Engineer: The target is a histidine phosphatase family protein from Cytobacillus horneckiae.

Target sequence: MEKQIILIRHCEAEGQEPHAPLTRNGENQSLLLSKLLSEHKVDKIISSPFKRAIKTIEHFSNVSGINIEIDSRLSERILSASPLTNWQELLEHSFRDLDLKLEGGESSREAMKRIGAVIDEALASDSEHILVVTHGNLLSLLLKTYDHNIGYGKWKGLSNPDVYQLQYKEANVRLKRIWGKNNDEL

Starting binder: RRITLTERDQELWDSMSEEELEEALARFRAFLAKSSAAANLDDEEFFFLFLYYLINQGPNGPHFGFYAD

Analyst: Every structure and binding effect discussed here is predicted rather than measured.

Engineer: The first variant is L32R/G65Y. Binder Leu32, in the second helix, grazes target His19, and loop residue Gly65 lightly meets target Ile78, Ser80 and Ala81. What happens?

Analyst: The pair scores below the starting design, which remains the current lead. No reliable binding pose emerges, so there are no new contacts to interpret. Losing glycine's flexibility or charging a hydrophobic position could each be responsible.

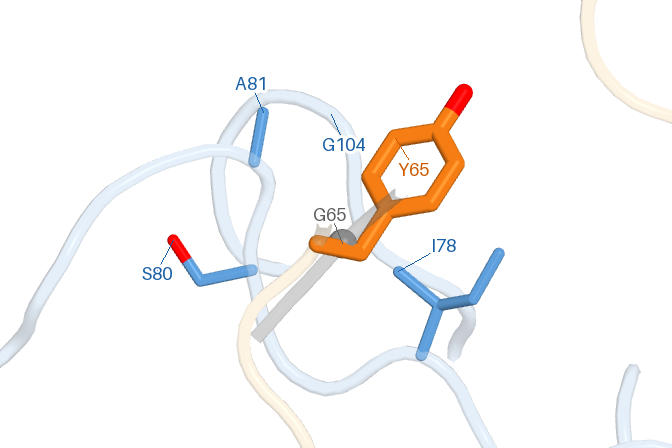
G65Y near target Ile78, Ser80 and Ala81, with the old residue gray, the new one orange and target residues blue. In every panel, a dashed line is a polar contact in that particular model; only those that persist from model to model count as bonds in the text.

Engineer: What about T6S? The binder's Thr6, in a loop, rests against target Glu69 and Asp71 and shares a backbone hydrogen bond with Ile70.

Analyst: It is predicted to be helpful and becomes the current lead. Ser6 keeps those contacts and adds a hydrogen bond to Asp71, while binder Asp9 settles against target Asp71 and Ser72. Without threonine's methyl group, the hydroxyl may turn toward the carboxylate more easily.

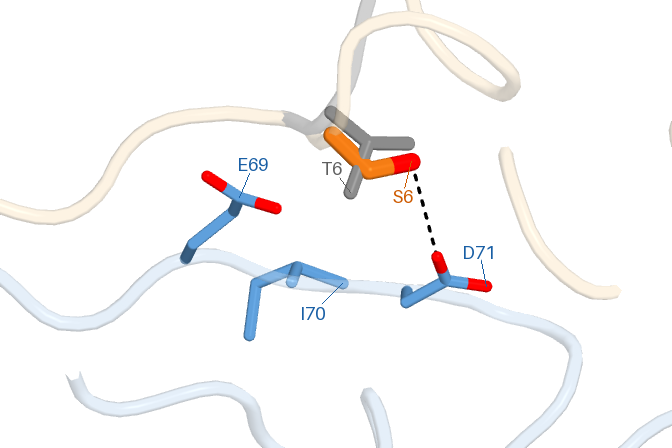
T6S beside target Glu69, Ile70 and Asp71.

Engineer: Next is I3L/F66H. In the binder's strand, Ile3 touches target Ile68 and Ile70. In its tail loop, Phe66 makes backbone hydrogen bonds with target Leu79 and Ser80 and lies against Leu79, Ser82, Pro83 and Trp87.

Analyst: This variant scores above the current lead, and both substitutions carry forward. Leu3 now touches target Ile54 and Ile68. His66 keeps the backbone bonds but nestles only against Ser82 and Pro83, and binder Leu5 loses target Ile70. These contacts don't readily explain the gain, and neither substitution can be credited alone.

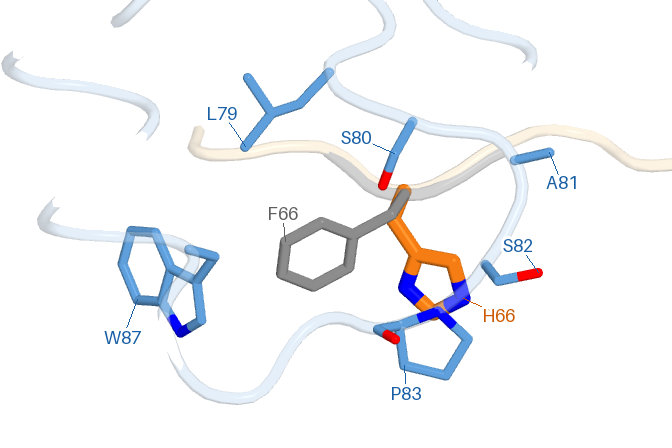
F66H with target Leu79, Ser80, Ser82, Pro83 and Trp87.

Engineer: How does R8L fare? Arg8, in the binder's first helix, leans on target Arg73, putting two positive charges close together.

Analyst: It scores far below the current lead and is dropped. The pose shifts, with Leu8 touching target Ile70 instead. Binder Arg2 picks up contacts, but Arg1 loses its salt bridge to target Glu58 and its hydrogen bond to Asn62. Leucine may favor the hydrophobic patch, pulling the binder out of position.

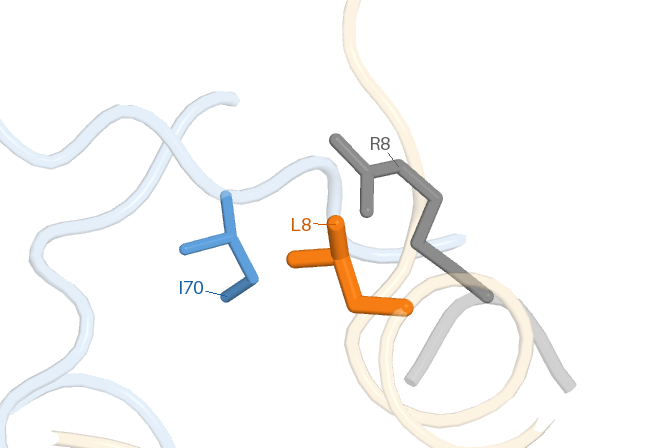
R8L near target Ile70, with the old binder laid onto the new pose.

Engineer: And D69Q? Asp69 ends the binder's tail. It forms salt bridges with target Arg9 and Arg52 and hydrogen bonds with residues including His10 and His135, though it also sits near the negative Glu76.

Analyst: The substitution is predicted to be harmful, so Asp69 stays. Gln69 touches target Gln16 and bonds through its backbone to Arg9 and Gly136, but the salt bridges and histidine contacts disappear. This pocket of arginines and histidines appears to prefer a short, negative side chain despite Glu76.

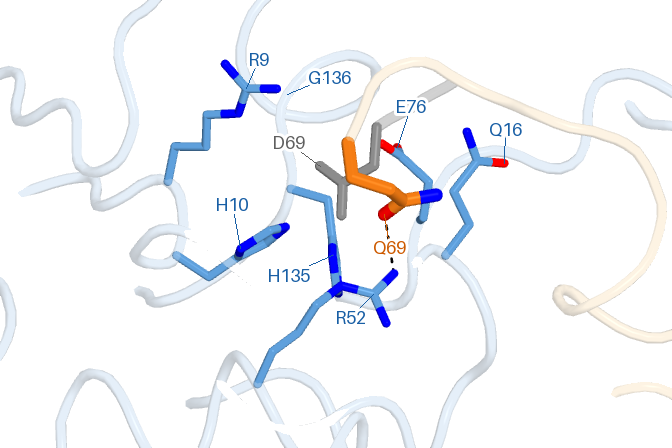
D69Q among target Arg9, His10, Gln16, Arg52, Glu76, His135 and Gly136.

Engineer: L49I/I55L changes the binder's fourth helix. Leu49 sits against target Pro18 and His19, while Ile55 just brushes target Ser72.

Analyst: The pair is predicted to be harmless but brings no gain, so the current lead stands. Both new residues keep the old contacts, as might be expected of isomers. Elsewhere, the binder gains a few contacts while its Asp69 loses the salt bridge to target Arg9, and these changes may offset each other.

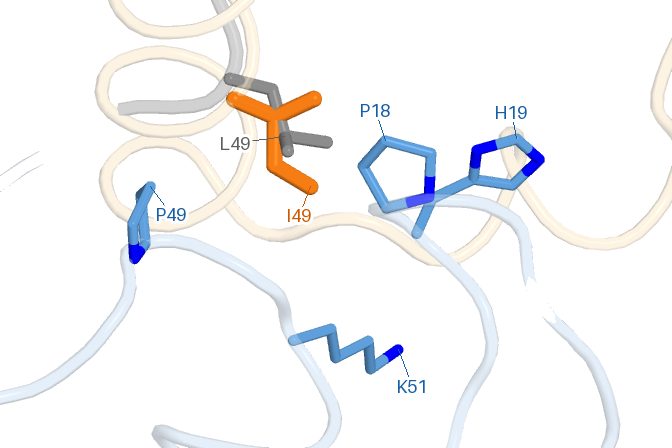
L49I near target Pro18, His19, Pro49 and Lys51.

Engineer: What does H63F do? His63, in the binder's tail loop, has only a glancing contact with target Ala81.

Analyst: It scores above the current lead and replaces it. Phe63 has no persistent target contact itself, but binder Leu32, Leu41 and Phe64 all come to rest on target His19. The benefit may be indirect, perhaps through the way the loop folds against the binder.

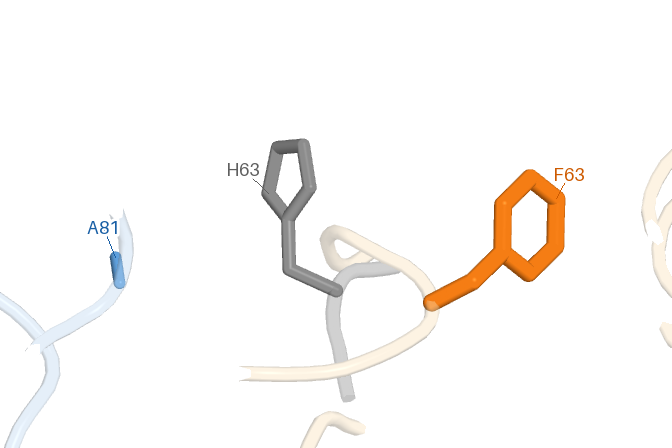
H63F near target Ala81.

Engineer: Then Y52P. Tyr52, in the binder's fourth helix, covers target Pro49, Phe50 and Ser75.

Analyst: Proline is predicted to be harmful here and is not kept. It reaches only Pro49, and binder Leu32 and Ala38 lose target His19, while binder Asn40 loses its bond to target Lys51. The likely costs are the missing aromatic surface and proline's tendency to disrupt a helix.

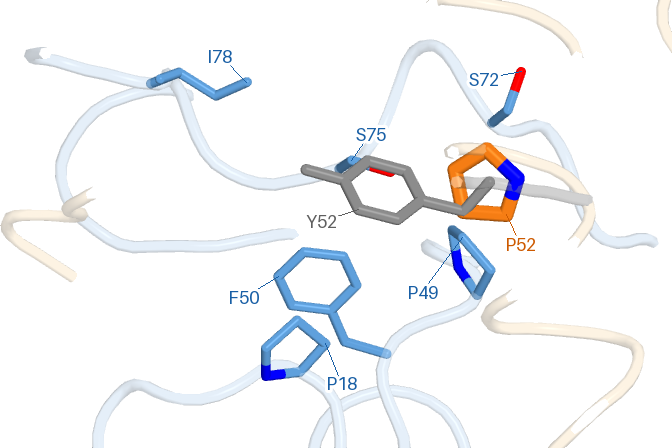
Y52P with target Pro49, Phe50 and Ser75.

Engineer: How about L32M/A68T? Binder Leu32 now lies against target His19. Ala68, in the tail, touches target Trp87 and Leu91, and its backbone hydrogen-bonds to Trp155.

Analyst: Together they score above the current lead, and both are kept. Met32 stays on His19. Thr68 retains Trp87 and Trp155, trades Leu91 for Leu79 and adds a hydrogen bond to target Asn137. Its methyl and hydroxyl plausibly suit this partly polar site, though Met32 may contribute too.

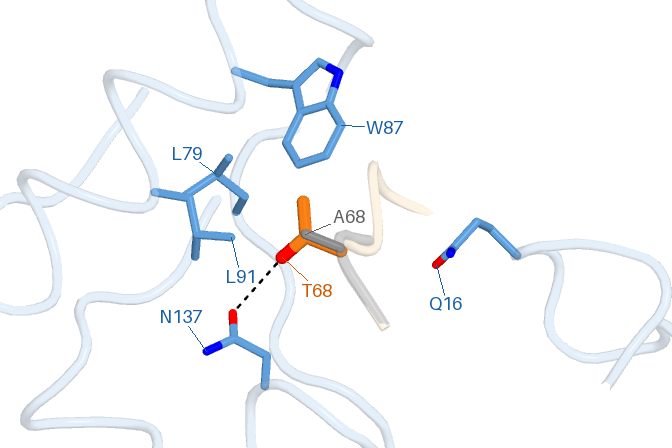
A68T among target Leu79, Trp87, Leu91 and Asn137.

Engineer: Next is N40E. Asn40, in the binder's third helix, hydrogen-bonds through its backbone to target Lys51.

Analyst: It scores about level with the current lead, so Asn40 remains. Glu40 only skims Lys51, with neither that hydrogen bond nor a salt bridge. A nearby opposite charge does not guarantee a pairing.

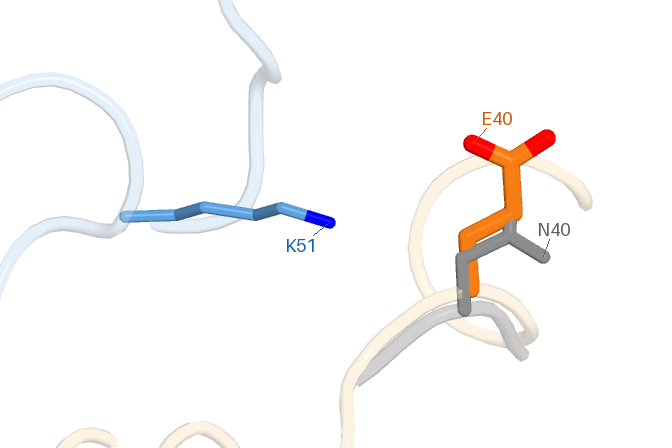
N40E beside target Lys51.

Engineer: What about R2F/H66E? Binder Arg2, in the opening loop, touches target Asn67 and pairs backbones with Ile68. Besides its backbone bonds, binder His66 now has another hydrogen bond to target Ser80 and contacts Ser82, Pro83 and Trp87.

Analyst: This combination is predicted to be harmful and is set aside. Phe2 reproduces the contacts of Arg2. Glu66 keeps the backbone bonds but loses Trp87 and the extra bond to Ser80. A ring may suit position 66 better, but a cost from Phe2 cannot be excluded.

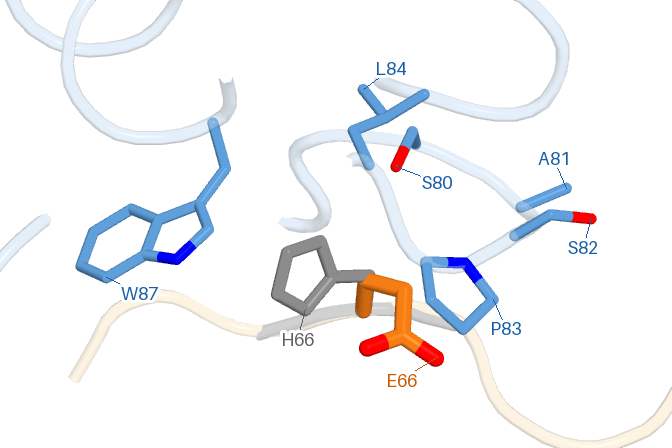
H66E with target Ser80, Ser82, Pro83 and Trp87.

Engineer: F64Y adds a hydroxyl in the binder's tail loop, where Phe64 rests on target Pro18. Does it matter?

Analyst: The variant scores below the current lead, so Phe64 stays. Tyr64 leaves Pro18 and only grazes target Ala81. The hydroxyl may be hard to accommodate without a hydrogen-bond partner, displacing the ring.

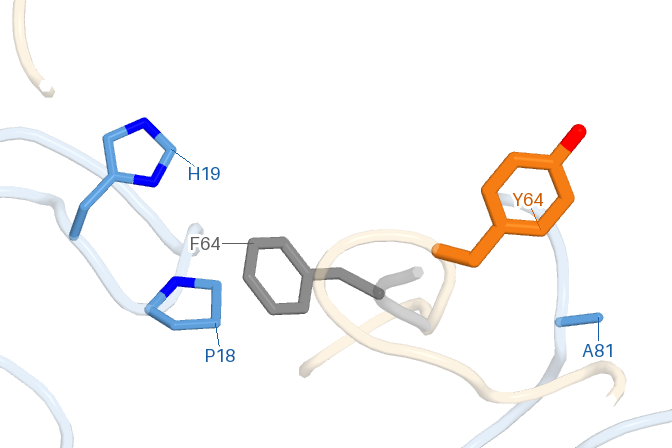
F64Y near target Pro18, His19 and Ala81.

Engineer: And R8H? In the current lead, binder Arg8 hydrogen-bonds to target Ser72 as well as leaning on Arg73.

Analyst: Histidine is predicted to be harmless, with no advantage, and is not adopted. His8 stays against Arg73, shedding both the Ser72 bond and the pairing of like charges. Those effects may roughly cancel.

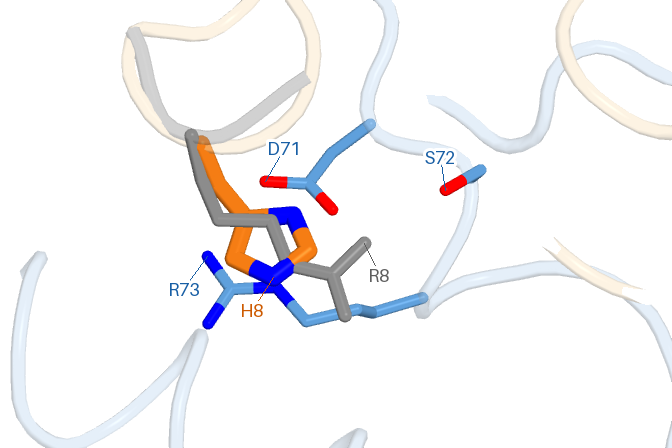
R8H beside target Asp71, Ser72 and Arg73.

Engineer: Now R2N/R8Y/Q57F. Binder Arg2 still contacts target Asn67 and Ile68, and Arg8 meets target Ser72 and Arg73. Gln57, in the binder's fourth helix, scarcely reaches target Ile78.

Analyst: The trio is predicted to be helpful and becomes the current lead. Asn2 preserves the old contacts, Tyr8 keeps only Arg73, and Phe57 sits against Ile78. Binder Leu49 also gains target Pro49. Covering the hydrophobic Ile78 is a plausible benefit, but this variant doesn't isolate it.

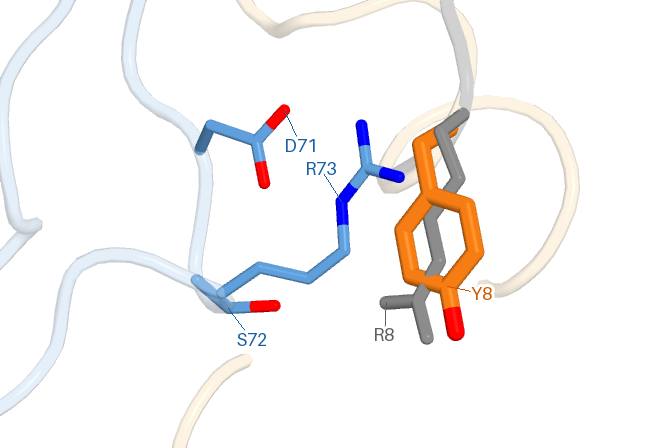
R8Y beside target Asp71, Ser72 and Arg73.

Engineer: What happens with the reversion Y8R, given that binder Tyr8 lies against target Arg73?

Analyst: It scores about the same, so Tyr8 stays. Arg8 touches Arg73 and regains the Ser72 bond, along with the nearby like charge. The preceding gain therefore probably comes from R2N, Q57F or both. Arginine, histidine and tyrosine all maintain the Arg73 contact that leucine loses, which may be why they are tolerated.

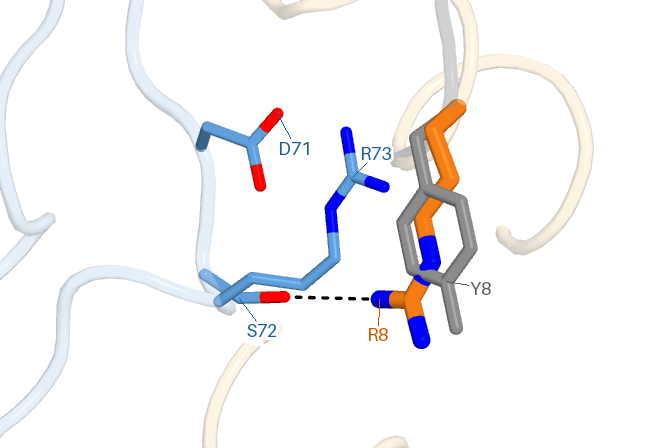
Y8R beside target Asp71, Ser72 and Arg73.

Engineer: Which design is best overall?

Analyst: The current lead, carrying R2N/I3L/T6S/R8Y/L32M/Q57F/H63F/F66H/A68T. It scores far above the start, and its interface is predicted with confidence.

Final binder: RNLTLSEYDQELWDSMSEEELEEALARFRAFMAKSSAAANLDDEEFFFLFLYYLINFGPNGPFFGHYTD

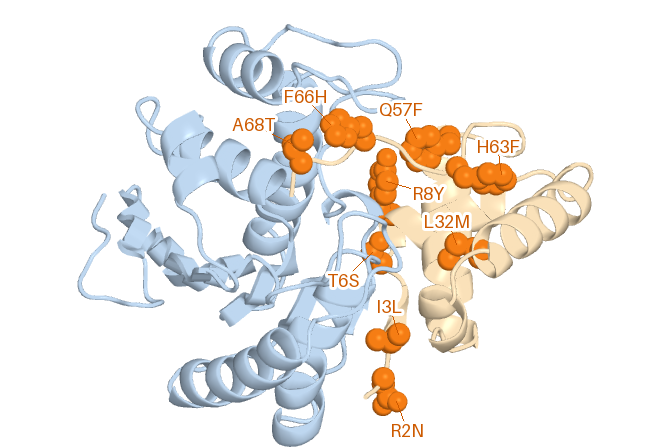
The final complex, with the target pale blue, the binder pale orange and side chains that differ from the start as orange spheres.

Engineer: So what does this target want from a binder?

Analyst: In the binder's tail, the predictions favor an acidic Asp69 in the target's arginine and histidine pocket, a nonpolar ring at 64 against target Pro18, and phenylalanine at 63, apparently acting indirectly. At the other end, they favor backbone pairing with target Ile68 and Ile70, a small hydroxyl at binder position 6 for target Asp71, and a residue at 8 that stays against target Arg73.

Between those ends, they favor an aromatic Tyr52 over target Pro49 and Phe50, and hydrophobic side chains at 32 and 49 around target His19. Binder Phe57, His66 and Thr68 also appear to suit their sites, though their support comes only from combined substitutions. The predictions argue against glutamine at 69, tyrosine at 64, proline at 52, the pairs L32R/G65Y and R2F/H66E, and most strongly leucine at 8.